# Fitting an antibody to a charged, loop-rich surface

A surface made largely of loops and charged side chains poses a chemical problem: each polar group that a binder covers gives up water and needs a suitable partner in return. The site considered here, on a stress responsive alpha-beta barrel domain protein from Verrucomicrobiota, mixed basic and acidic residues with a proline-rich loop and a phenylalanine.

Target sequence: MLTHTVIFRTRRADKVALIREGLETLRNIEGVAFFHCGEPAPSPRPVVDDFFDCALVVAFEDDEAGLKRYSEHPIHVKFVEDYLKPAEGKLLVYDIKNFQK

Starting antibody Fv: VH: DVQLQESGPSLVKPSQTLSLTCSVTGDSITNHILSWIRKFPGNRLEYMGYVDQDGDPYYNPSLKSRISITRDTSKNQYYLDLNSVTTEDTATYYCANAGGNYWGQGTLVTVSA VL: DIVLTQSPATLSVTPGNSVSLSCRASQSVESKLHWYQQKSHESPRLLIKAANTLMSGIPSRFSGSGSGTDFTLSINSVETEDFGMYFCQQYYDLPFTFGGGTKLEIK

All structures, and all judgments of whether an edit strengthened, weakened or preserved binding, were computed rather than measured. Antibody residues carry H: for the heavy chain or L: for the light chain and are numbered sequentially along each, while target residues have no prefix. Each variant was built on and compared with the best design so far, called the current lead.

In the starting design, H:Asp54 and H:Asp56 formed salt bridges with Lys90, and H:Ile33, H:Ala98 and L:Phe96 gathered around Phe51. CDR-L2 lay along the loop from Pro42 to Pro44, and CDR-L3 met Arg11 and Ala13.

## The Ala13 backbone and the Asp50 side chain

The first variant combined H:Gln53Lys with L:Asp93Trp. H:Gln53 had grazed Arg9 and Asp49, while L:Asp93 had rested on Ala13 and hydrogen-bonded to its backbone. With these edits, the binder likely ranked below the current lead. The lysine formed a salt bridge with Asp49, and the tryptophan covered Ala13 and Asp14 without the hydrogen bond. H:Tyr58 also replaced L:Leu94 against Arg11. The new contacts may not have repaid the lost backbone bond, although a lysine near Arg9 could also have been costly.

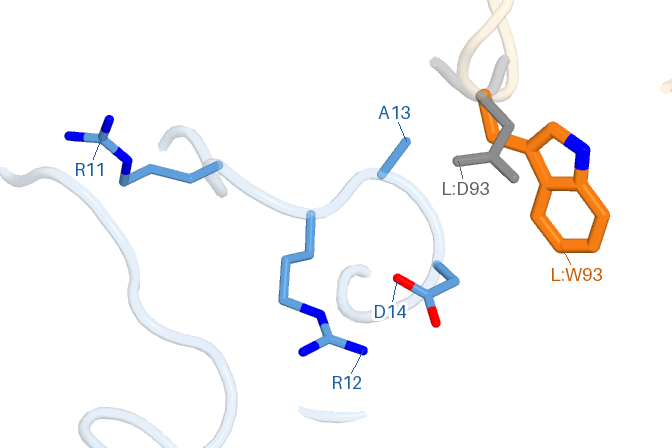
L:Asp93Trp is shown with the old side chain in gray, the new one in orange, and target residues Arg11, Arg12, Ala13 and Asp14 in blue. Each close-up shows one of several predicted models, with close polar atoms joined by dashes; the text follows the consensus of the predictions, so the two can differ.

L:Lys49Thr and L:Phe96Gly each shortened a side chain. L:Lys49, a framework residue, had lain against Pro42 and Asp50, making a salt bridge to Asp50 and a hydrogen bond to the Ser43 backbone. L:Phe96 had contacted Phe51. For this variant, the predicted affinity declined sharply. The complex could not be modelled reliably, so any new contacts were unknown. Removing a charge pair and an aromatic contact together plausibly undermined separate parts of the interface.

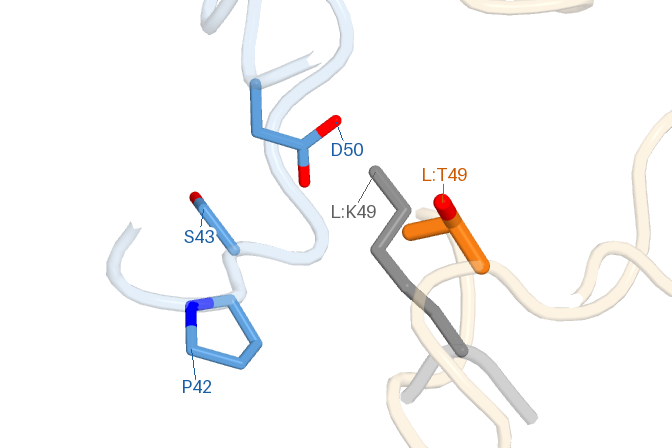
L:Lys49Thr is shown beside Pro42, Ser43 and Asp50.

H:Tyr50Arg replaced a ring at the fringe of Arg11, and L:Asp93His replaced the partner of the Ala13 backbone. The variant was predicted to be strongly affinity-lowering. No dependable binding geometry emerged, but repulsion between the new arginine and Arg11 was one possible cause, and loss of the aspartate was another.

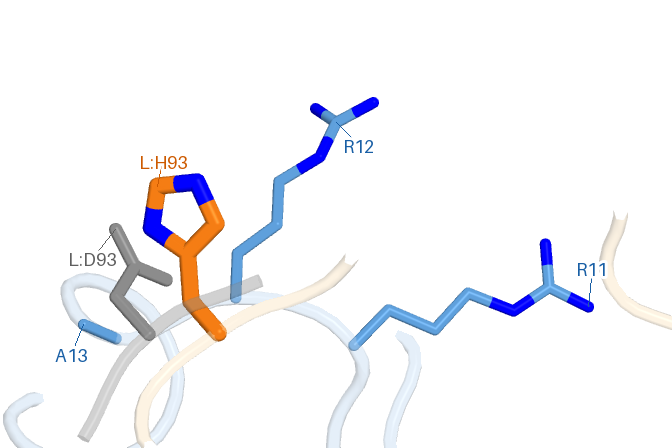
L:Asp93His is shown beside Arg11, Arg12 and Ala13.

H:Asn101Val altered a residue in faint contact with Pro46, while L:Lys49His altered the lysine spanning Pro42, Ser43 and Asp50. With this pair, the binder was expected to rank below the current lead. Valine settled against Pro46, and L:Ser56 gained hydrogen bonds to the Pro44 backbone. Histidine still touched Pro42, but it lost the Ser43 bond and offered Asp50 a hydrogen bond in place of the salt bridge. Those losses may have outweighed the gains.

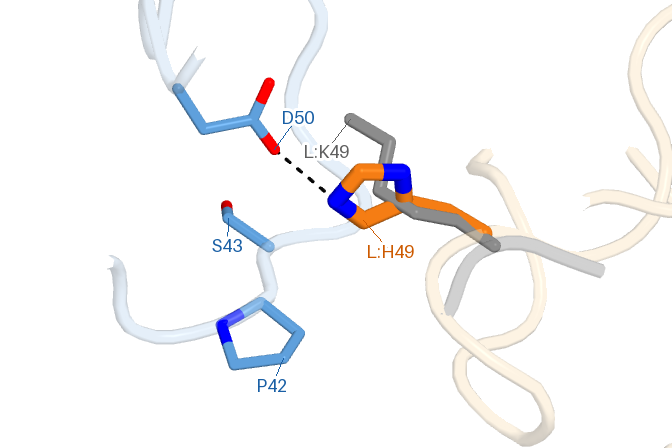
L:Lys49His is shown with Pro42, Ser43 and Asp50.

H:Tyr50Arg, near Arg11, was next paired with L:Tyr92Glu, which replaced a ring resting on Ala13. The computed affinity fell steeply, and the antibody could not be placed with confidence. Both variants carrying H:Arg50 had now behaved this way, which cast suspicion on a positive charge there, although neither tested it alone.

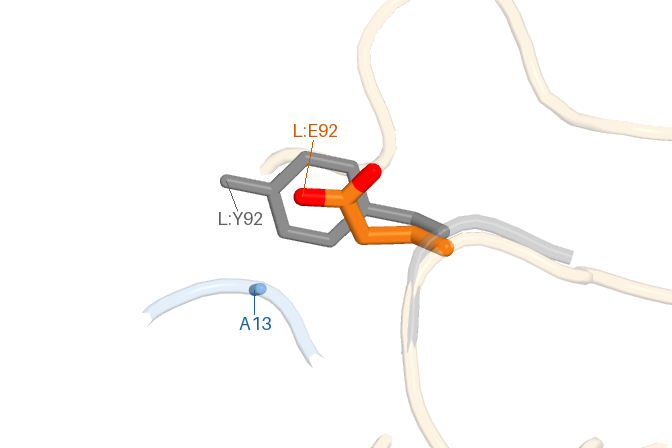
L:Tyr92Glu is shown next to Ala13.

H:Ala98Ile enlarged a side chain touching Phe51, and L:Lys49Leu removed the amino group that had engaged Ser43 and Asp50. Modelling classed the variant as affinity-lowering. Isoleucine kept the Phe51 contact, and leucine lay along Pro42, Ser43 and Pro44. A hydrocarbon side chain can form neither a hydrogen bond nor a salt bridge, so packing alone was probably a poor substitute for the lysine.

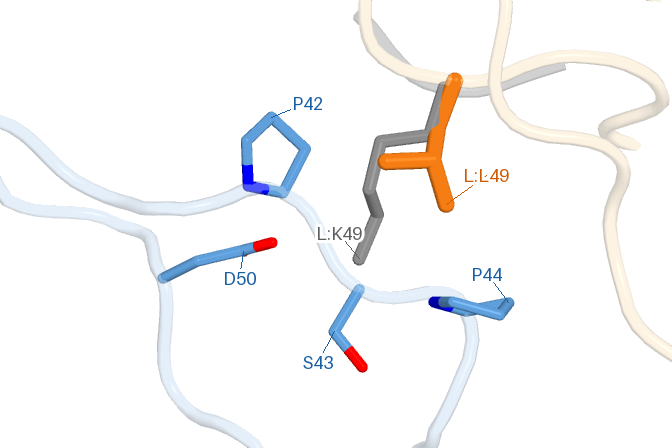
L:Lys49Leu is shown with Pro42, Ser43, Pro44 and Asp50.

## Around Arg9 and Arg20

H:Gln53Asp placed an acid where glutamine had brushed Arg9 and Asp49, and H:Ala98Gln lengthened the residue against Phe51. With these edits, the binder likely ranked alongside the current lead, which was retained. The aspartate formed a salt bridge with Arg9 and the glutamine stayed on Phe51, while L:Lys49 lost its packing against Asp50. The new charge pair may have been worth little, or its benefit may have been offset.

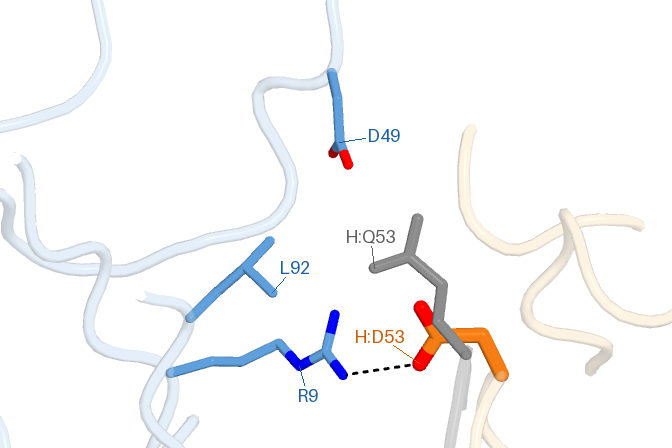
H:Gln53Asp is shown among Arg9, Asp49 and Leu92.

L:Lys32Glu reversed a positive charge close to Arg20, while L:Lys49Arg changed the basic group serving Ser43 and Asp50. For this variant, the modelled affinity dropped greatly. Relieving a repulsion and conserving a charge would ordinarily seem harmless, and without a trustworthy structure the contacts could not explain the result.

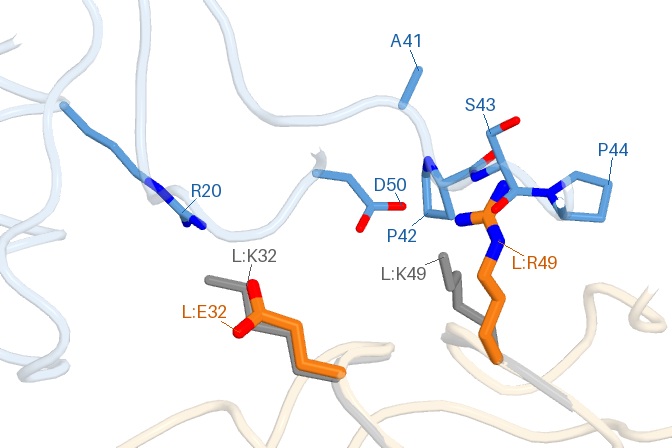
L:Lys49Arg and L:Lys32Glu are superimposed on the earlier design's pose, with Arg20, Ala41, Pro42, Ser43, Pro44 and Asp50 drawn.

## The Pro44 loop, Lys90 and the CDR-L3 contacts

L:Ser56Leu replaced a residue at the margin of Pro44, and L:Phe96His put a more polar ring where phenylalanine had met Phe51. The variant was predicted to be affinity-preserving and was not carried forward. Leucine packed against Pro44, but histidine only skimmed Arg11 and Phe51, and L:Lys49 no longer packed against Pro42 or Asp50. Gains and losses appeared to cancel.

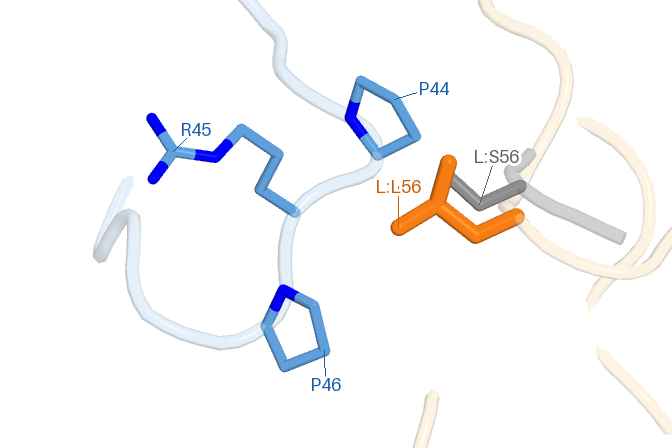
L:Ser56Leu is shown beside Pro44, Arg45 and Pro46.

H:Asp54Gln neutralized a salt-bridge partner of Lys90, and L:Asp93Tyr replaced the acid bonded to the Ala13 backbone. With both edits, the binder likely ranked far below the current lead. Glutamine held Lys90 through a hydrogen bond only, and tyrosine touched Ala13 without bonding to its backbone. Either lost carboxylate could have accounted for the decline.

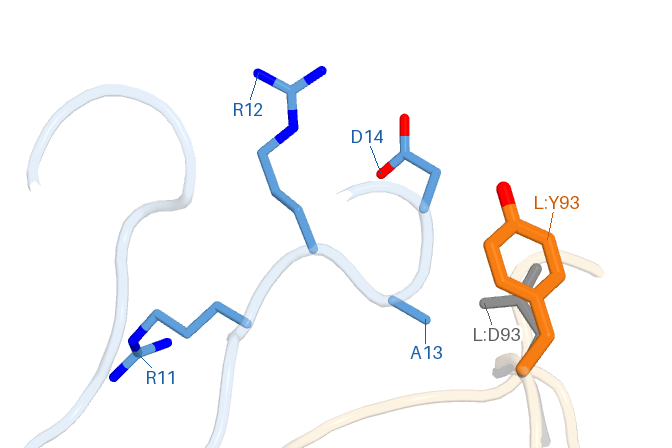
L:Asp93Tyr is shown with Arg11, Arg12, Ala13 and Asp14.

L:Lys49Gln put a neutral amide where lysine had contacted Pro42, Ser43 and Asp50, and L:Ser56Tyr enlarged the residue just reaching Pro44. The predicted affinity held about steady, and the current lead stayed in place. Glutamine kept only the Ser43 backbone bond. The tyrosine lay against Pro44, their backbones hydrogen-bonded, and H:Asn101 gained contact with Pro46. The Asp50 salt bridge thus seemed dispensable when the Ser43 bond survived and nearby packing increased.

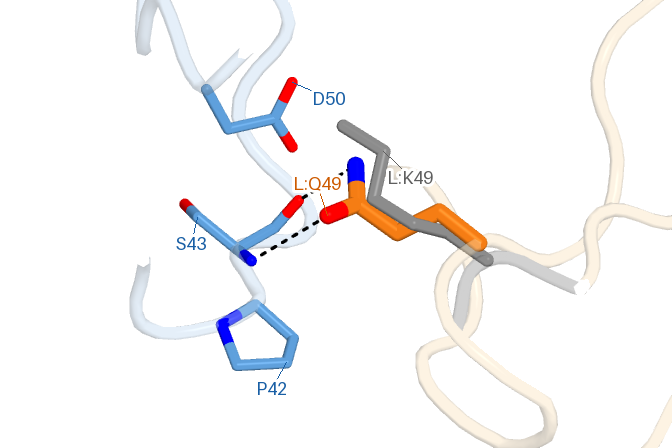
L:Lys49Gln is shown near Pro42, Ser43 and Asp50.

H:Tyr50Phe removed the hydroxyl from the residue bordering Arg11, and L:Tyr92Asn removed the ring on Ala13. This variant was computed to be affinity-lowering. Phenylalanine made no lasting target contact, and asparagine only grazed Arg11, Arg12 and Ala13, although L:Tyr91 gained packing against Phe51. At least one of the replaced tyrosines therefore seemed useful.

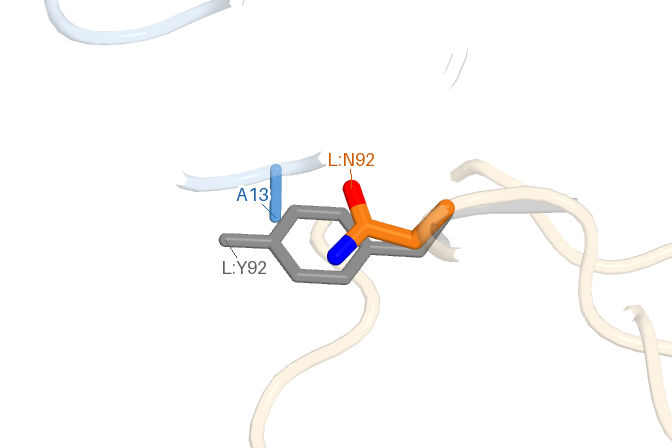
L:Tyr92Asn is shown next to Ala13.

## The Ser43 to Pro46 stretch and the Arg11 region

L:Thr53Val exchanged a hydroxyl for a methyl group against Ser43 and Pro44, while L:Tyr91Arg replaced a residue with no persistent target contact. With these edits, the binder likely ranked above the current lead, and it became the new lead. Valine kept the threonine's contacts, arginine lightly touched Arg11 and Phe51, and L:Lys49 lost its packing against Pro42 and Asp50. A less polar side chain may have suited the proline ring, but the contacts did not clearly explain the gain.

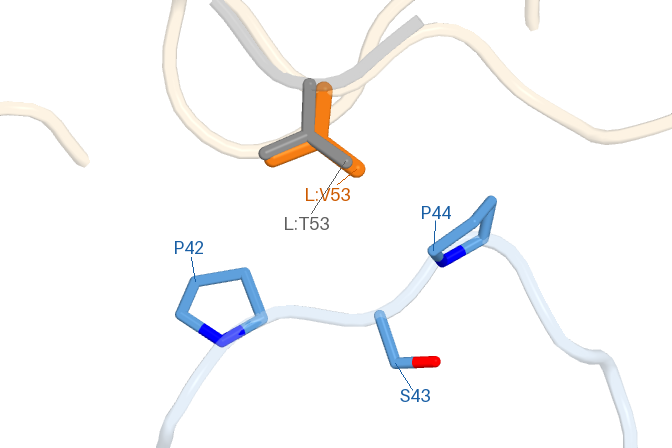
L:Thr53Val is shown along Pro42, Ser43 and Pro44.

On this background, L:Arg91Lys changed the residue skirting Arg11 and Phe51. It came with L:Asp93Val, which replaced an acid that now formed a salt bridge with Arg12 as well as its bond to Ala13. The predicted affinity declined sharply, and neither edit was kept. Lysine found no stable partner, and valine touched Arg12 and Ala13 without either polar interaction. H:Tyr58 gained contact with Arg11, but L:Leu94 lost its packing against Arg12, as did L:Phe96 against Arg11. Every variant lacking L:Asp93 had fared worse, suggesting that its carboxylate mattered.

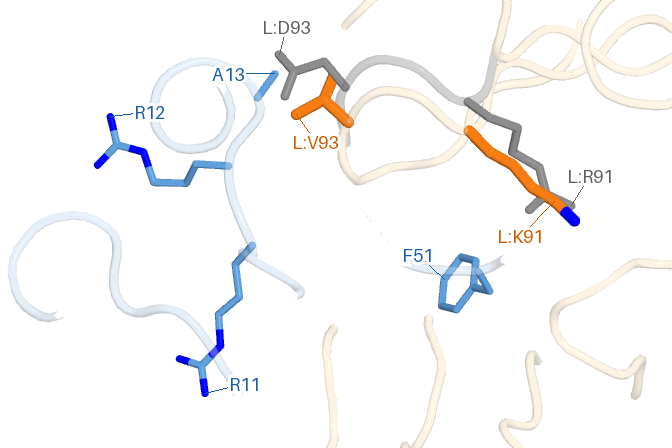
L:Asp93Val and L:Arg91Lys are shown with Arg11, Arg12, Ala13 and Phe51.

H:Gln53Glu replaced an amide that was hydrogen-bonded to Arg9 in the current lead, and L:Arg91Asp reversed the charge beside Arg11 and Phe51. The variant was predicted to be affinity-enhancing, and both edits were carried forward. Glutamate formed a salt bridge with Arg9, and aspartate formed another with Arg11. Better charge complementarity was the likely reason, but the credit could not be divided, and the earlier Arg9 bridge from H:Asp53 had come with no net gain.

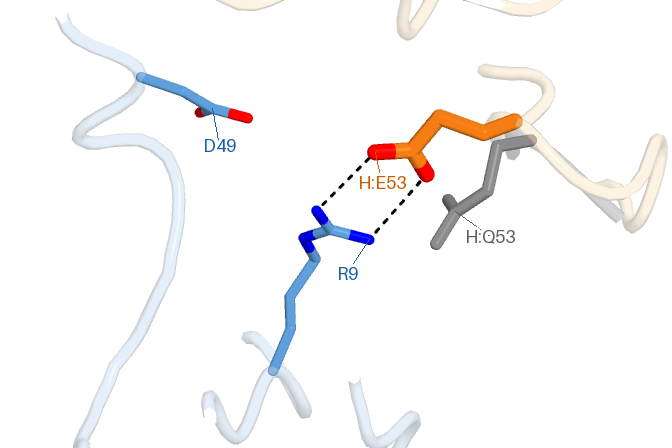
H:Gln53Glu is shown with Arg9 and Asp49.

H:Asn31Ile changed a residue without steady target contact, and L:Met55Phe replaced a flexible side chain resting on Pro44. With this pair, the binder was expected to rank above the current lead, and it took that place. Isoleucine likewise made no steady contact, whereas phenylalanine reached both Pro44 and Pro46, and the backbone of L:Ser56 hydrogen-bonded to that of Pro44. Aromatic rings often pack well against proline, which offered a plausible explanation, although an indirect effect of H:Ile31 could not be excluded.

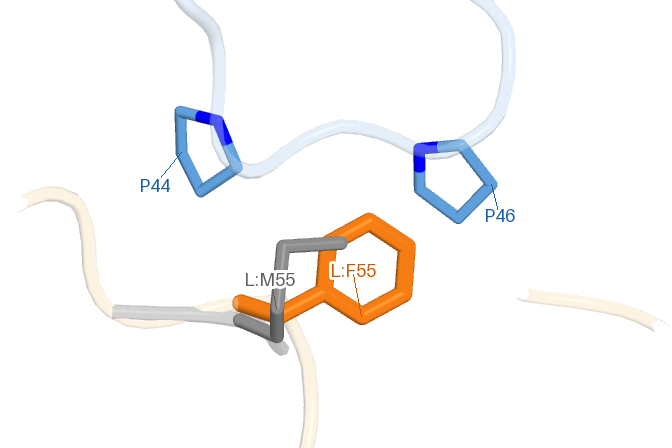
L:Met55Phe is shown beside Pro44 and Pro46.

## The whole interface

That variant was the best design overall and was predicted to bind far better than the start. It carried H:Asn31Ile, H:Gln53Glu, L:Thr53Val, L:Met55Phe and L:Tyr91Asp, the last reached by way of arginine, and its interface was modelled with confidence.

Final sequence: VH: DVQLQESGPSLVKPSQTLSLTCSVTGDSITIHILSWIRKFPGNRLEYMGYVDEDGDPYYNPSLKSRISITRDTSKNQYYLDLNSVTTEDTATYYCANAGGNYWGQGTLVTVSA VL: DIVLTQSPATLSVTPGNSVSLSCRASQSVESKLHWYQQKSHESPRLLIKAANVLFSGIPSRFSGSGSGTDFTLSINSVETEDFGMYFCQQDYDLPFTFGGGTKLEIK

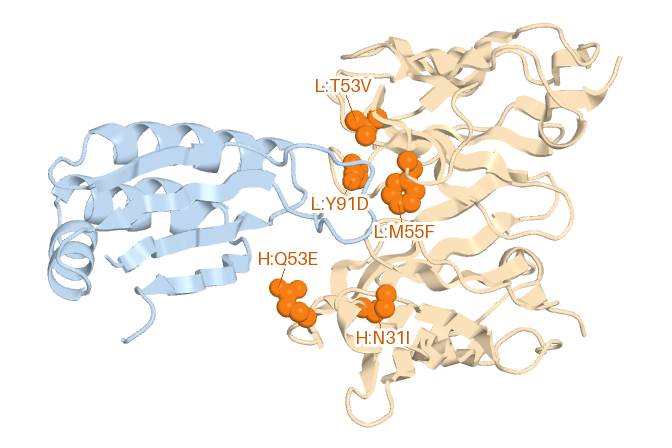
The whole final complex is shown with the target in pale blue, the binder in pale orange, and side chains that differ from the start as orange spheres.

Because edits always came in pairs, the preferences of single positions remained inferences. The predictions favored acids facing the target's basic residues: H:Glu53 at Arg9, L:Asp91 at Arg11, L:Glu30 at Arg20, and H:Asp52, H:Asp54 and H:Asp56 around Lys90. They consistently favored keeping L:Asp93 at the Ala13 backbone.

Between these charges, the favored side chains were nonpolar or aromatic. L:Val53 and L:Phe55 covered the proline-rich loop, L:Tyr92 and L:Leu94 lined the stretch from Arg11 to Ala13, and H:Ile33, H:Tyr50, H:Ala98 and L:Phe96 surrounded Phe51. L:Lys49 was best left in place, although only its Asp50 salt bridge persisted in the final model. Glutamine, accompanied by L:Ser56Tyr, was its only tolerated replacement among those tried.

The predictions argued against arginine in place of H:Tyr50, against stripping the rings from L:Tyr92 or L:Phe96, and against trading the polar bonds of L:Asp93, H:Asp54 or L:Lys49 for packing or weaker bonds. They favored a binder that kept those bonds, met the arginines with carboxylates and laid nonpolar surface against the prolines.